The binder studied here covered a patch of the GH3 auxin-responsive promoter protein from Bacteroidota where several loops meet a short helical stretch. That surface offers exposed hydrophobic side chains, acidic residues and backbone groups open to hydrogen bonding. Every structure and outcome below came from a model that predicts structures, and no binding was measured.

Target sequence, possibly one domain of the protein: MLLLLDSGIFYEFIEAAHFFDENPTRLTIGDVKVGVNYVMIVSTNAGLWGYNVGDTIQFTSTNPYRVIVSGRIKHFISAFGEHVIGKEVEQAMKEAIQKHGFSISEFTVAPQTNPEEGLPYHEWFIEFEREPDSLEKIAKTIDTAMQQQNSYYFDLIEGKILQPLHIKQLKKGSFTEHMKSQGKLGGQNKLPRLSNDRKIAEKLLSLQD

Starting binder, a 78-residue minibinder: GREEFLRMLEEVEEAFEEFLYALRNDRDNAEEAFFRLFPKMRAMVREFREDEEDFEEIRREFIALYRKVNEAYLLFFN

Modelled complex:
Amino acid sequence: MLLLLDSGIFYEFIEAAHFFDENPTRLTIGDVKVGVNYVMIVSTNAGLWGYNVGDTIQFTSTNPYRVIVSGRIKHFISAFGEHVIGKEVEQAMKEAIQKHGFSISEFTVAPQTNPEEGLPYHEWFIEFEREPDSLEKIAKTIDTAMQQQNSYYFDLIEGKILQPLHIKQLKKGSFTEHMKSQGKLGGQNKLPRLSNDRKIAEKLLSLQD
Amino acid sequence: GREEFLRMLEEVEEAFEEFLYALRNDRDNAEEAFFRLFPKMRAMVREFREDEEDFEEIRREFIALYRKVNEAYLLFFN
């Protein structure tokens, strides 16, 4: 999408990784970088000041300025304020597939904030097409990639508030069966990559035994 | 040190009570109260990361408090 700069709209940008800092740096259009996630704040010259748009965006070019929507500030995993967005989990999965040579049908991520034992963690529910040699090795690769992309997630892991992510391997067909049970099979209905609660996670778990 | 973690925990607890009060009595101010609460929680996470001593009891209390904050947040924004 081409960003219009001469329509009486004033744009400010906050890096998504720093949005909830006490005094986050507000950037102008001249300061933005390709590949970085931002919260866009919109104002008009009619005397109204806009609030954030609710989406995160990423620049795909700066001459001309082109953006894509990369997520929503309210639709992310934020059980402990990490603000993990869809693009981050997609990139982490892509890196793990490239390194370890497995393949997947679908995945979704939800927090486990009150496990029976140990620290809280992000739970990755994965349906494989071709299984990896080791779930532990791909979990480590994915978790490292998440820490590199998301400074809040890194802080929580290093501060021992979260433990590294866990992978829950799902039986083949689990996502299709879940969509069928919701009456959403067919059309353009897709499961979210991220959930702030465990509603989808618990339904997927119920299909395993 | 330990005294600093306890002071930070008390500040987080106070800010959380302000957030709960706003949720019950003035939802228009609840978002602002959350934005005052969250930086204090993040500062404490960073202190746990940077401090080499392990104050596990305090960390456990903080995790329990963070869980309560998350539950309140989800109720507010759902």
């Amino acid at each position: 999408m081409l960003l219009l700069l001469d329509s009486g709209i004033f744009y400010e940008f906050i890096e998504a990784a720093h949005f909830f800092d006490e005094n986050p740096t507000r950037l102008t259009i001249g300061d933005v970088k390709v590949g970085v996630n931002y919260v866009m704040i919109v104002s008009t010259n009619a005397g109204l000041w806009g609030y954030n748009v609710g989406d995160t965006i990423q620049f795909t070019s700066t001459n001309p300025y082109r953006v894509i929507v990369s997520g929503r500030i309210k639709h992310f995993i934020s059980a402990f304020g990490e603000h993990v967005i869809g693009k981050e989990v997609e990139q982490a999965m892509k890196e793990a597939i490239q390194k370890h040579g497995f393949s997947i049908s679908e995945f979704t991520v939800a927090p486990q904030t009150n496990p029976e034992e140990g620290l809280p963690y992000h739970e990755w529910f994965i349906e494989f097409e071709r299984e990896p040699d080791s779930l532990e090795k791909i979990a480590k690769t994915i978790d490292t990639a998440m820490q590199q992309q998301n400074s809040y997630y890194f802080d929580l892991i290093e501060g021992k508030i979260l433990q590294p992510l866990h992978i829950k391997q799902l039986k083949k067909g689990s996502f299709t069966e879940h969509m069928k049970s919701q009456g959403k099979l067919g059309g353009q209905n897709k499961l979210p990559r991220l959930s702030n609660d465990r509603k989808i996670a618990e339904k997927l778990l119920s299909l395993q035994d | 040190g330990r005294e600093e973690f306890l002071r930070m925990l008390e500040e987080v607890e106070e800010a959380f009570e302000e957030f709960l009060y706003a949720l019950r009595n003035d939802r228009d101010n609840a978002e602002e109260a959350f934005f005052r609460l969250f930086p204090k929680m993040r500062a404490m996470v960073r202190e746990f990361r940077e401090d080499e001593e392990d104050f596990e009891e305090i960390r456990r209390e903080f995790i329990a408090l963070y869980r309560k904050v998350n539950e309140a947040y989800l109720l507010f924004f759902n």

At the start, the binder's second helix ran from target F20 toward D155, and its third crossed target I161, F80 and N196. Substitutions always refer to the binder, and each variant was built on and compared with the current lead, the best design up to that point.

R36Q/R42H came out ahead of the starting design in the prediction and became the current lead. Position 36 had no lasting contact with the target before or after. At 42, arginine had formed a salt bridge with target D155; histidine replaced it with a hydrogen bond and still rested against target Y152. A compact polar ring may suit this spot, although the two substitutions were not separated.

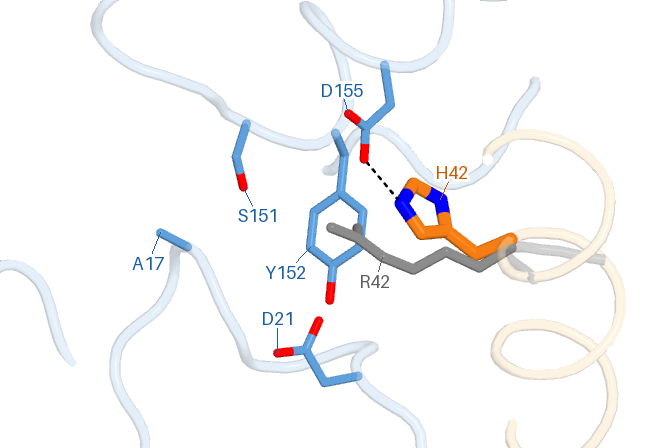
R42H near target Y152 and D155, with the old side chain in gray, the new one in orange and target residues in blue. Throughout, dashed lines are the polar contacts of just the one model drawn; the text counts only contacts that most of the models share.

Y66W/N70H also finished ahead and was carried forward. Tryptophan gave up the tyrosine's hydrogen bond to the backbone of target F80, but kept touching that residue and reached L156. Binder H70 stayed against target A79 and added a hydrogen bond to the N196 backbone. The binder shifted, and its H42 lost the bond to target D155, so the gain cannot be assigned to one contact.

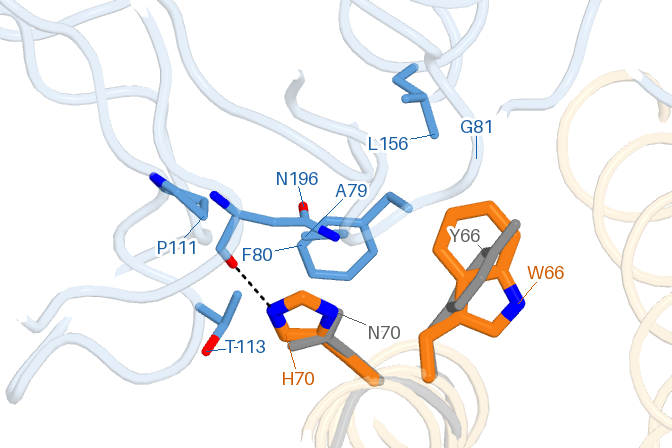
Y66W/N70H near target A79, F80, L156 and N196, with the old binder laid onto the new pose.

With F38R/R49K the prediction stayed about level, and the current lead was kept. Binder F38 had lain against target Y51 and G81, whereas arginine hydrogen-bonded to target S78. Lysine at 49 lost touch with target F154 and G159 but preserved the D155 salt bridge, which either positive side chain can supply.

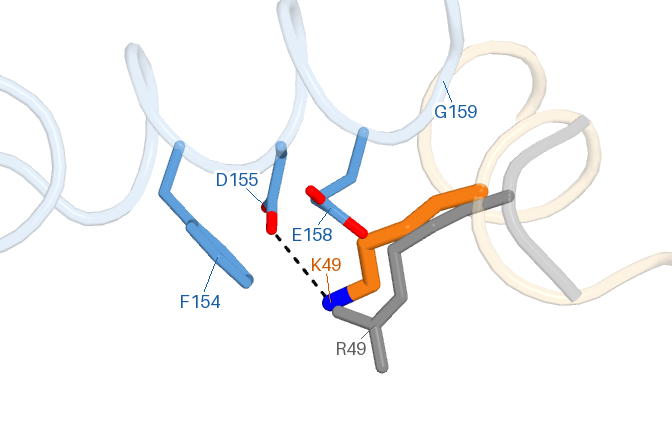
R49K beside target F154, D155, E158 and G159.

H70F/Y73I fell far behind and was dropped. Phenylalanine at 70 touched more of the target, including S78, P111 and T113, but its ring could not hydrogen-bond to the N196 backbone. Isoleucine at 73 lost the tyrosine's faint contact with target F76 and N196. Added nonpolar contact may have been poor compensation for a polar anchor.

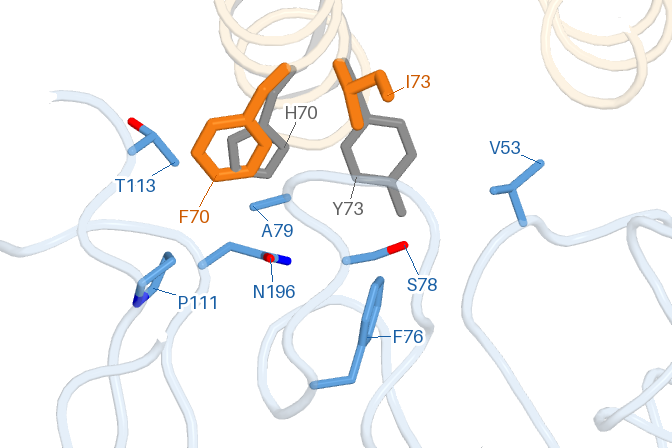
H70F/Y73I near target F76, S78, A79, T113 and N196.

P39S/R67N/L74S ended far behind as well and was discarded. Serine at 39 gained a hydrogen bond to the backbone of target E22. Asparagine at 67 still bonded to target T113 but no longer reached N114, and serine at 74 only grazed target N196, where leucine had covered N196 and D197. The pose moved, perhaps because the shorter side chains left the third helix less well supported.

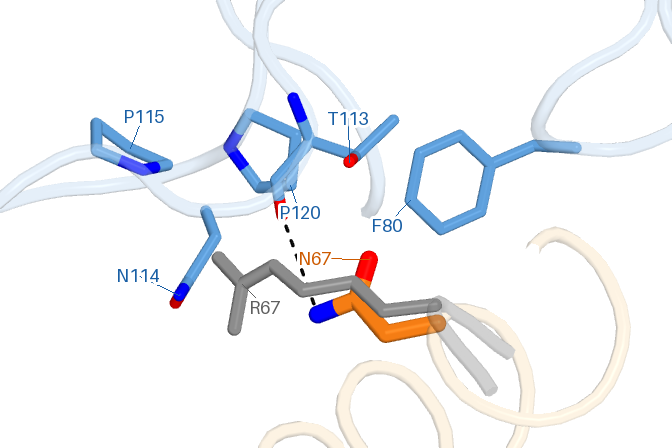
R67N beside target T113 and N114.

P39A/W66M/Y73F came out ahead, becoming the current lead. Flexible methionine at 66 kept contact with target F80 and exchanged L156 for I161, while phenylalanine at 73 settled against target N196. Alanine at 39 made no persistent contact, but removing a proline generally favors a helix. Any of these could have helped, despite the loss of hydrogen bonds from binder R67 and N78 to target N114 and D197, respectively.

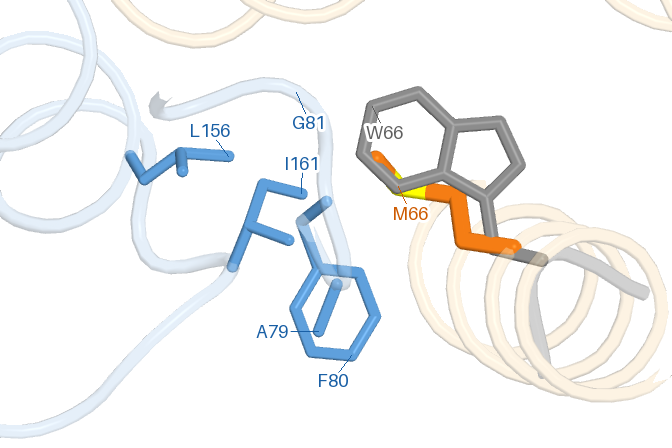
W66M among target F80, L156 and I161.

F34M/V45R left the design far behind in the prediction and was set aside. Methionine at 34 lost the phenylalanine's contact with target V53. Arginine at 45 gained a salt bridge to target D155 but gave up I161, which valine had touched along with L156. A long, charged side chain plausibly fits this partly hydrophobic spot poorly, even with an acid nearby.

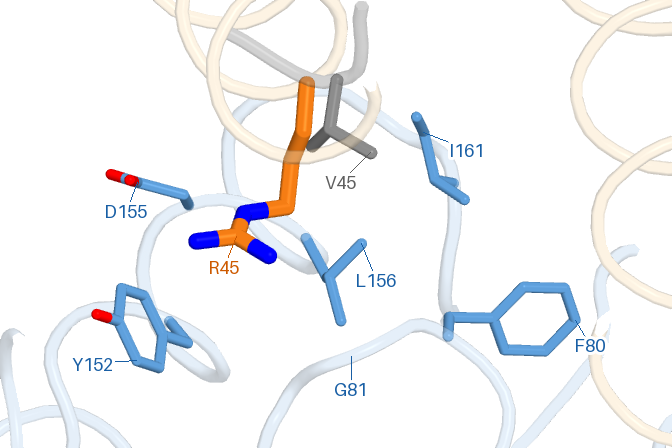
V45R near target Y152, D155, L156 and I161.

E31V/F35R made no appreciable difference and was not adopted. Valine at 31 turned a glancing contact with target V53 into a firmer one. Arginine at 35 stayed against target F19, reached P24 and hydrogen-bonded to the D21 backbone. It also came near the positive charge of target R26, which may have offset those gains.

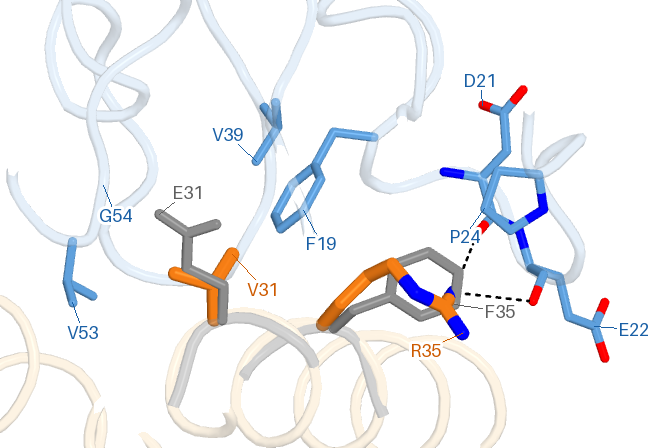
F35R/E31V near target F19, D21, P24 and V53, with the old binder laid onto the new pose.

For F38S/R67S/H70F, the prediction put the variant far behind, and the current lead stood. Serine at 38 lost the ring's contacts with target F20 and G81. Serine at 67 hydrogen-bonded to the target T113 backbone but lost N114, and phenylalanine at 70 again forfeited the bond to the N196 backbone. With losses on both helices, none could be singled out.

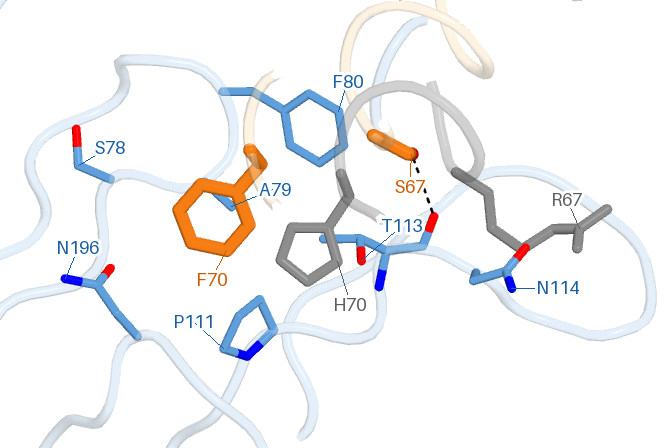
H70F/R67S near target A79, T113, N114 and N196.

F35Y/F77Y/N78D finished roughly even with the current lead, which remained in place. Tyrosine at 35 extended contact from target F19 to P24 and Y51, and tyrosine at 77 found target I73. Aspartate at 78, however, put a negative charge next to target D197. The new contacts and the repulsion may have cancelled, or these peripheral positions may matter little.

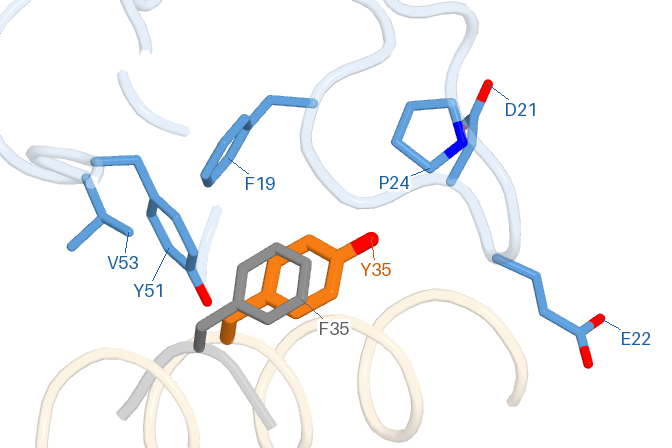
F35Y near target F19, P24 and Y51.

F35R/F38R/R49K moved ahead in the prediction and took over as the current lead. Binder R38 kept the phenylalanine's contacts with target F20 and G81, and added a salt bridge to D21 and hydrogen bonds to H83 and the backbones of A17 and G81. Binder R35 moved from target F19 to lie along F20, D21 and E22, while K49 held the D155 salt bridge. Binder M41 also met target F80, and H70 gained a bond to the target S78 backbone. All three substitutions had appeared in variants that came out level, so their benefit seems to depend on their combination or on the surrounding sequence.

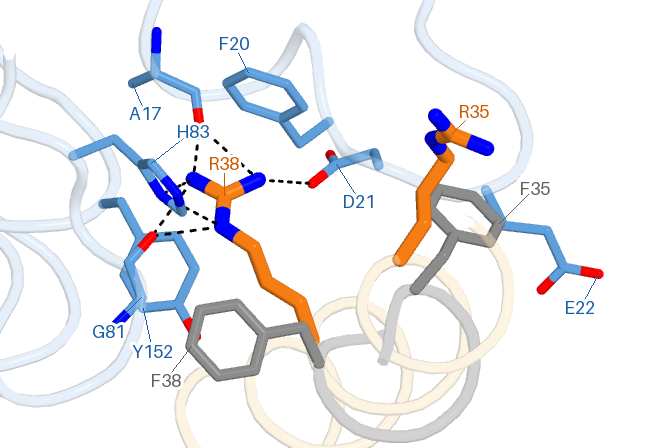
F38R/F35R among target A17, F20, D21, E22, G81 and H83.

H42F/H70F/F73Y came out behind and was not kept. Phenylalanine at 42 spread over target F80, G81 and L156 but lost the hydrogen bond to D155. Phenylalanine at 70 lost those to the backbones of target S78, A79 and N196, and tyrosine at 73 traded target N196 for F20. Every variant containing H70F had now trailed, which suggests that the histidine's polar ring matters, though it was never changed alone.

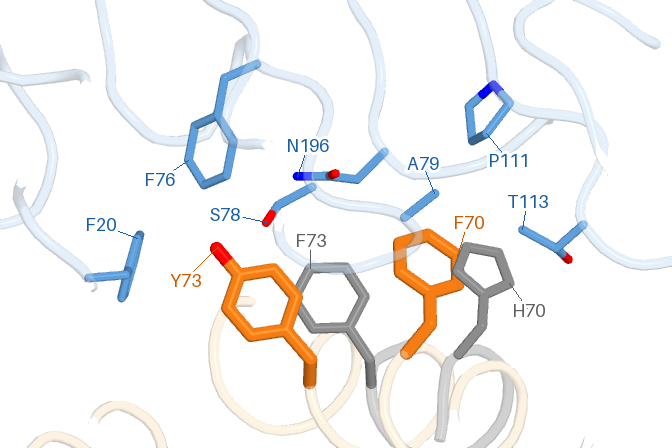
H70F/F73Y near target F20, F76, S78, A79 and N196.

F34Q/V45H/K49G dropped far behind and was abandoned. The model could not place this binder reliably, so its new contacts are unknown. Binder F34 had only brushed target H83, but V45 had sat against target L156 and I161, and K49 had paired with D155. Disturbing both sites, while putting a flexible glycine into a helix, could account for the result.

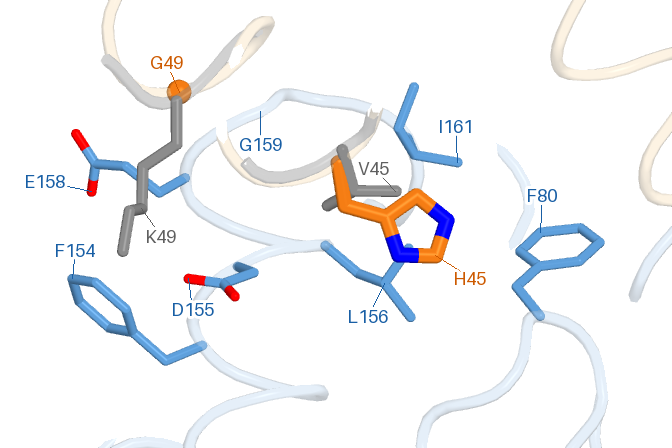
V45H/K49G near target D155, L156, E158 and I161.

H42N/R46H/R67T landed far behind too, leaving the current lead unchanged. Asparagine at 42 touched target Y152 without bonding to D155, and position 46 remained marginal. Threonine at 67 lost the arginine's bond to the target T113 backbone and its contact with N114. Binder R38 also rearranged, giving up its links to target D21 and H83. Loss of reach to target N114 was common to all the R67 replacements, though each came with other changes.

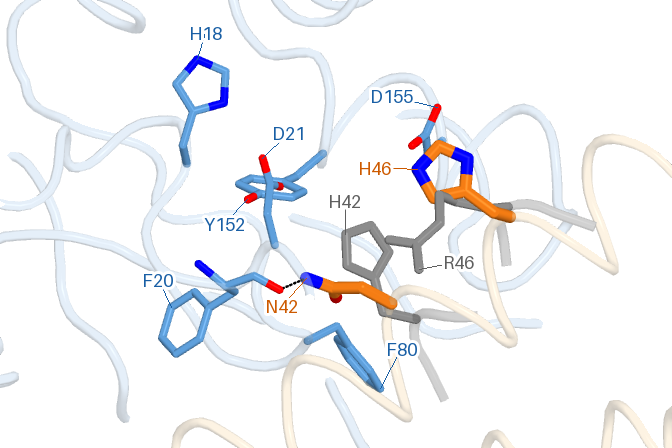
H42N/R46H near target Y152 and D155.

E31V/A39G/K49R left the prediction essentially unchanged and was not carried forward. Neither valine at 31 nor glycine at 39 engaged the target. Arginine at 49 regained contact with target F154 and kept the D155 salt bridge, again suggesting that lysine and arginine serve similarly here.

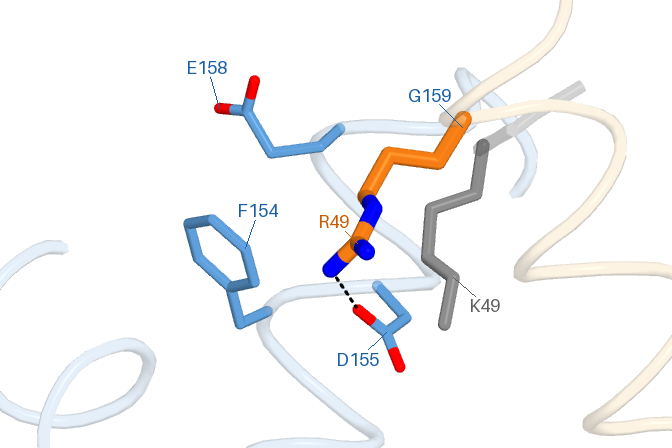
K49R beside target F154, D155 and E158.

The best design overall was the lead produced by F35R/F38R/R49K. It carried F35R/R36Q/F38R/P39A/R42H/R49K/Y66M/N70H/Y73F relative to the start and came out far ahead of it, with a confidently predicted interface.

Final binder: GREEFLRMLEEVEEAFEEFLYALRNDRDNAEEAFRQLRAKMHAMVREFKEDEEDFEEIRREFIALMRKVHEAFLLFFN

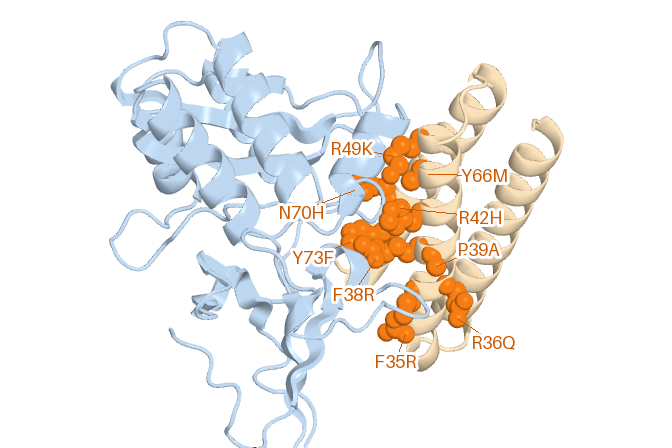
The whole final complex, with the target in pale blue, the binder in pale orange and side chains that differ from the start as orange spheres.

For this target, the predictions favor a hydrophobic center bordered by well-placed polar groups, with the caution that substitutions were always tested in combination. Binder M41, V45, F48, F62, I63 and M66 together covered target F80, L156 and I161, and position 45 fared best small and nonpolar. On the second helix, the favored pattern was arginine at 35 and 38 near the acidic D21 and E22 of the target, histidine at 42, and lysine or arginine at 49 facing target D155. On the third, it was long arginines at 59 and 67 reaching the backbones of target G159 and T113, histidine at 70 bonding to loop backbone, and phenylalanine at 73 and leucine at 74 against target N196. The predictions argue against bulky polar residues at 45, shorter side chains at 67, and trading the hydrogen bonds at 70 for a purely hydrophobic ring.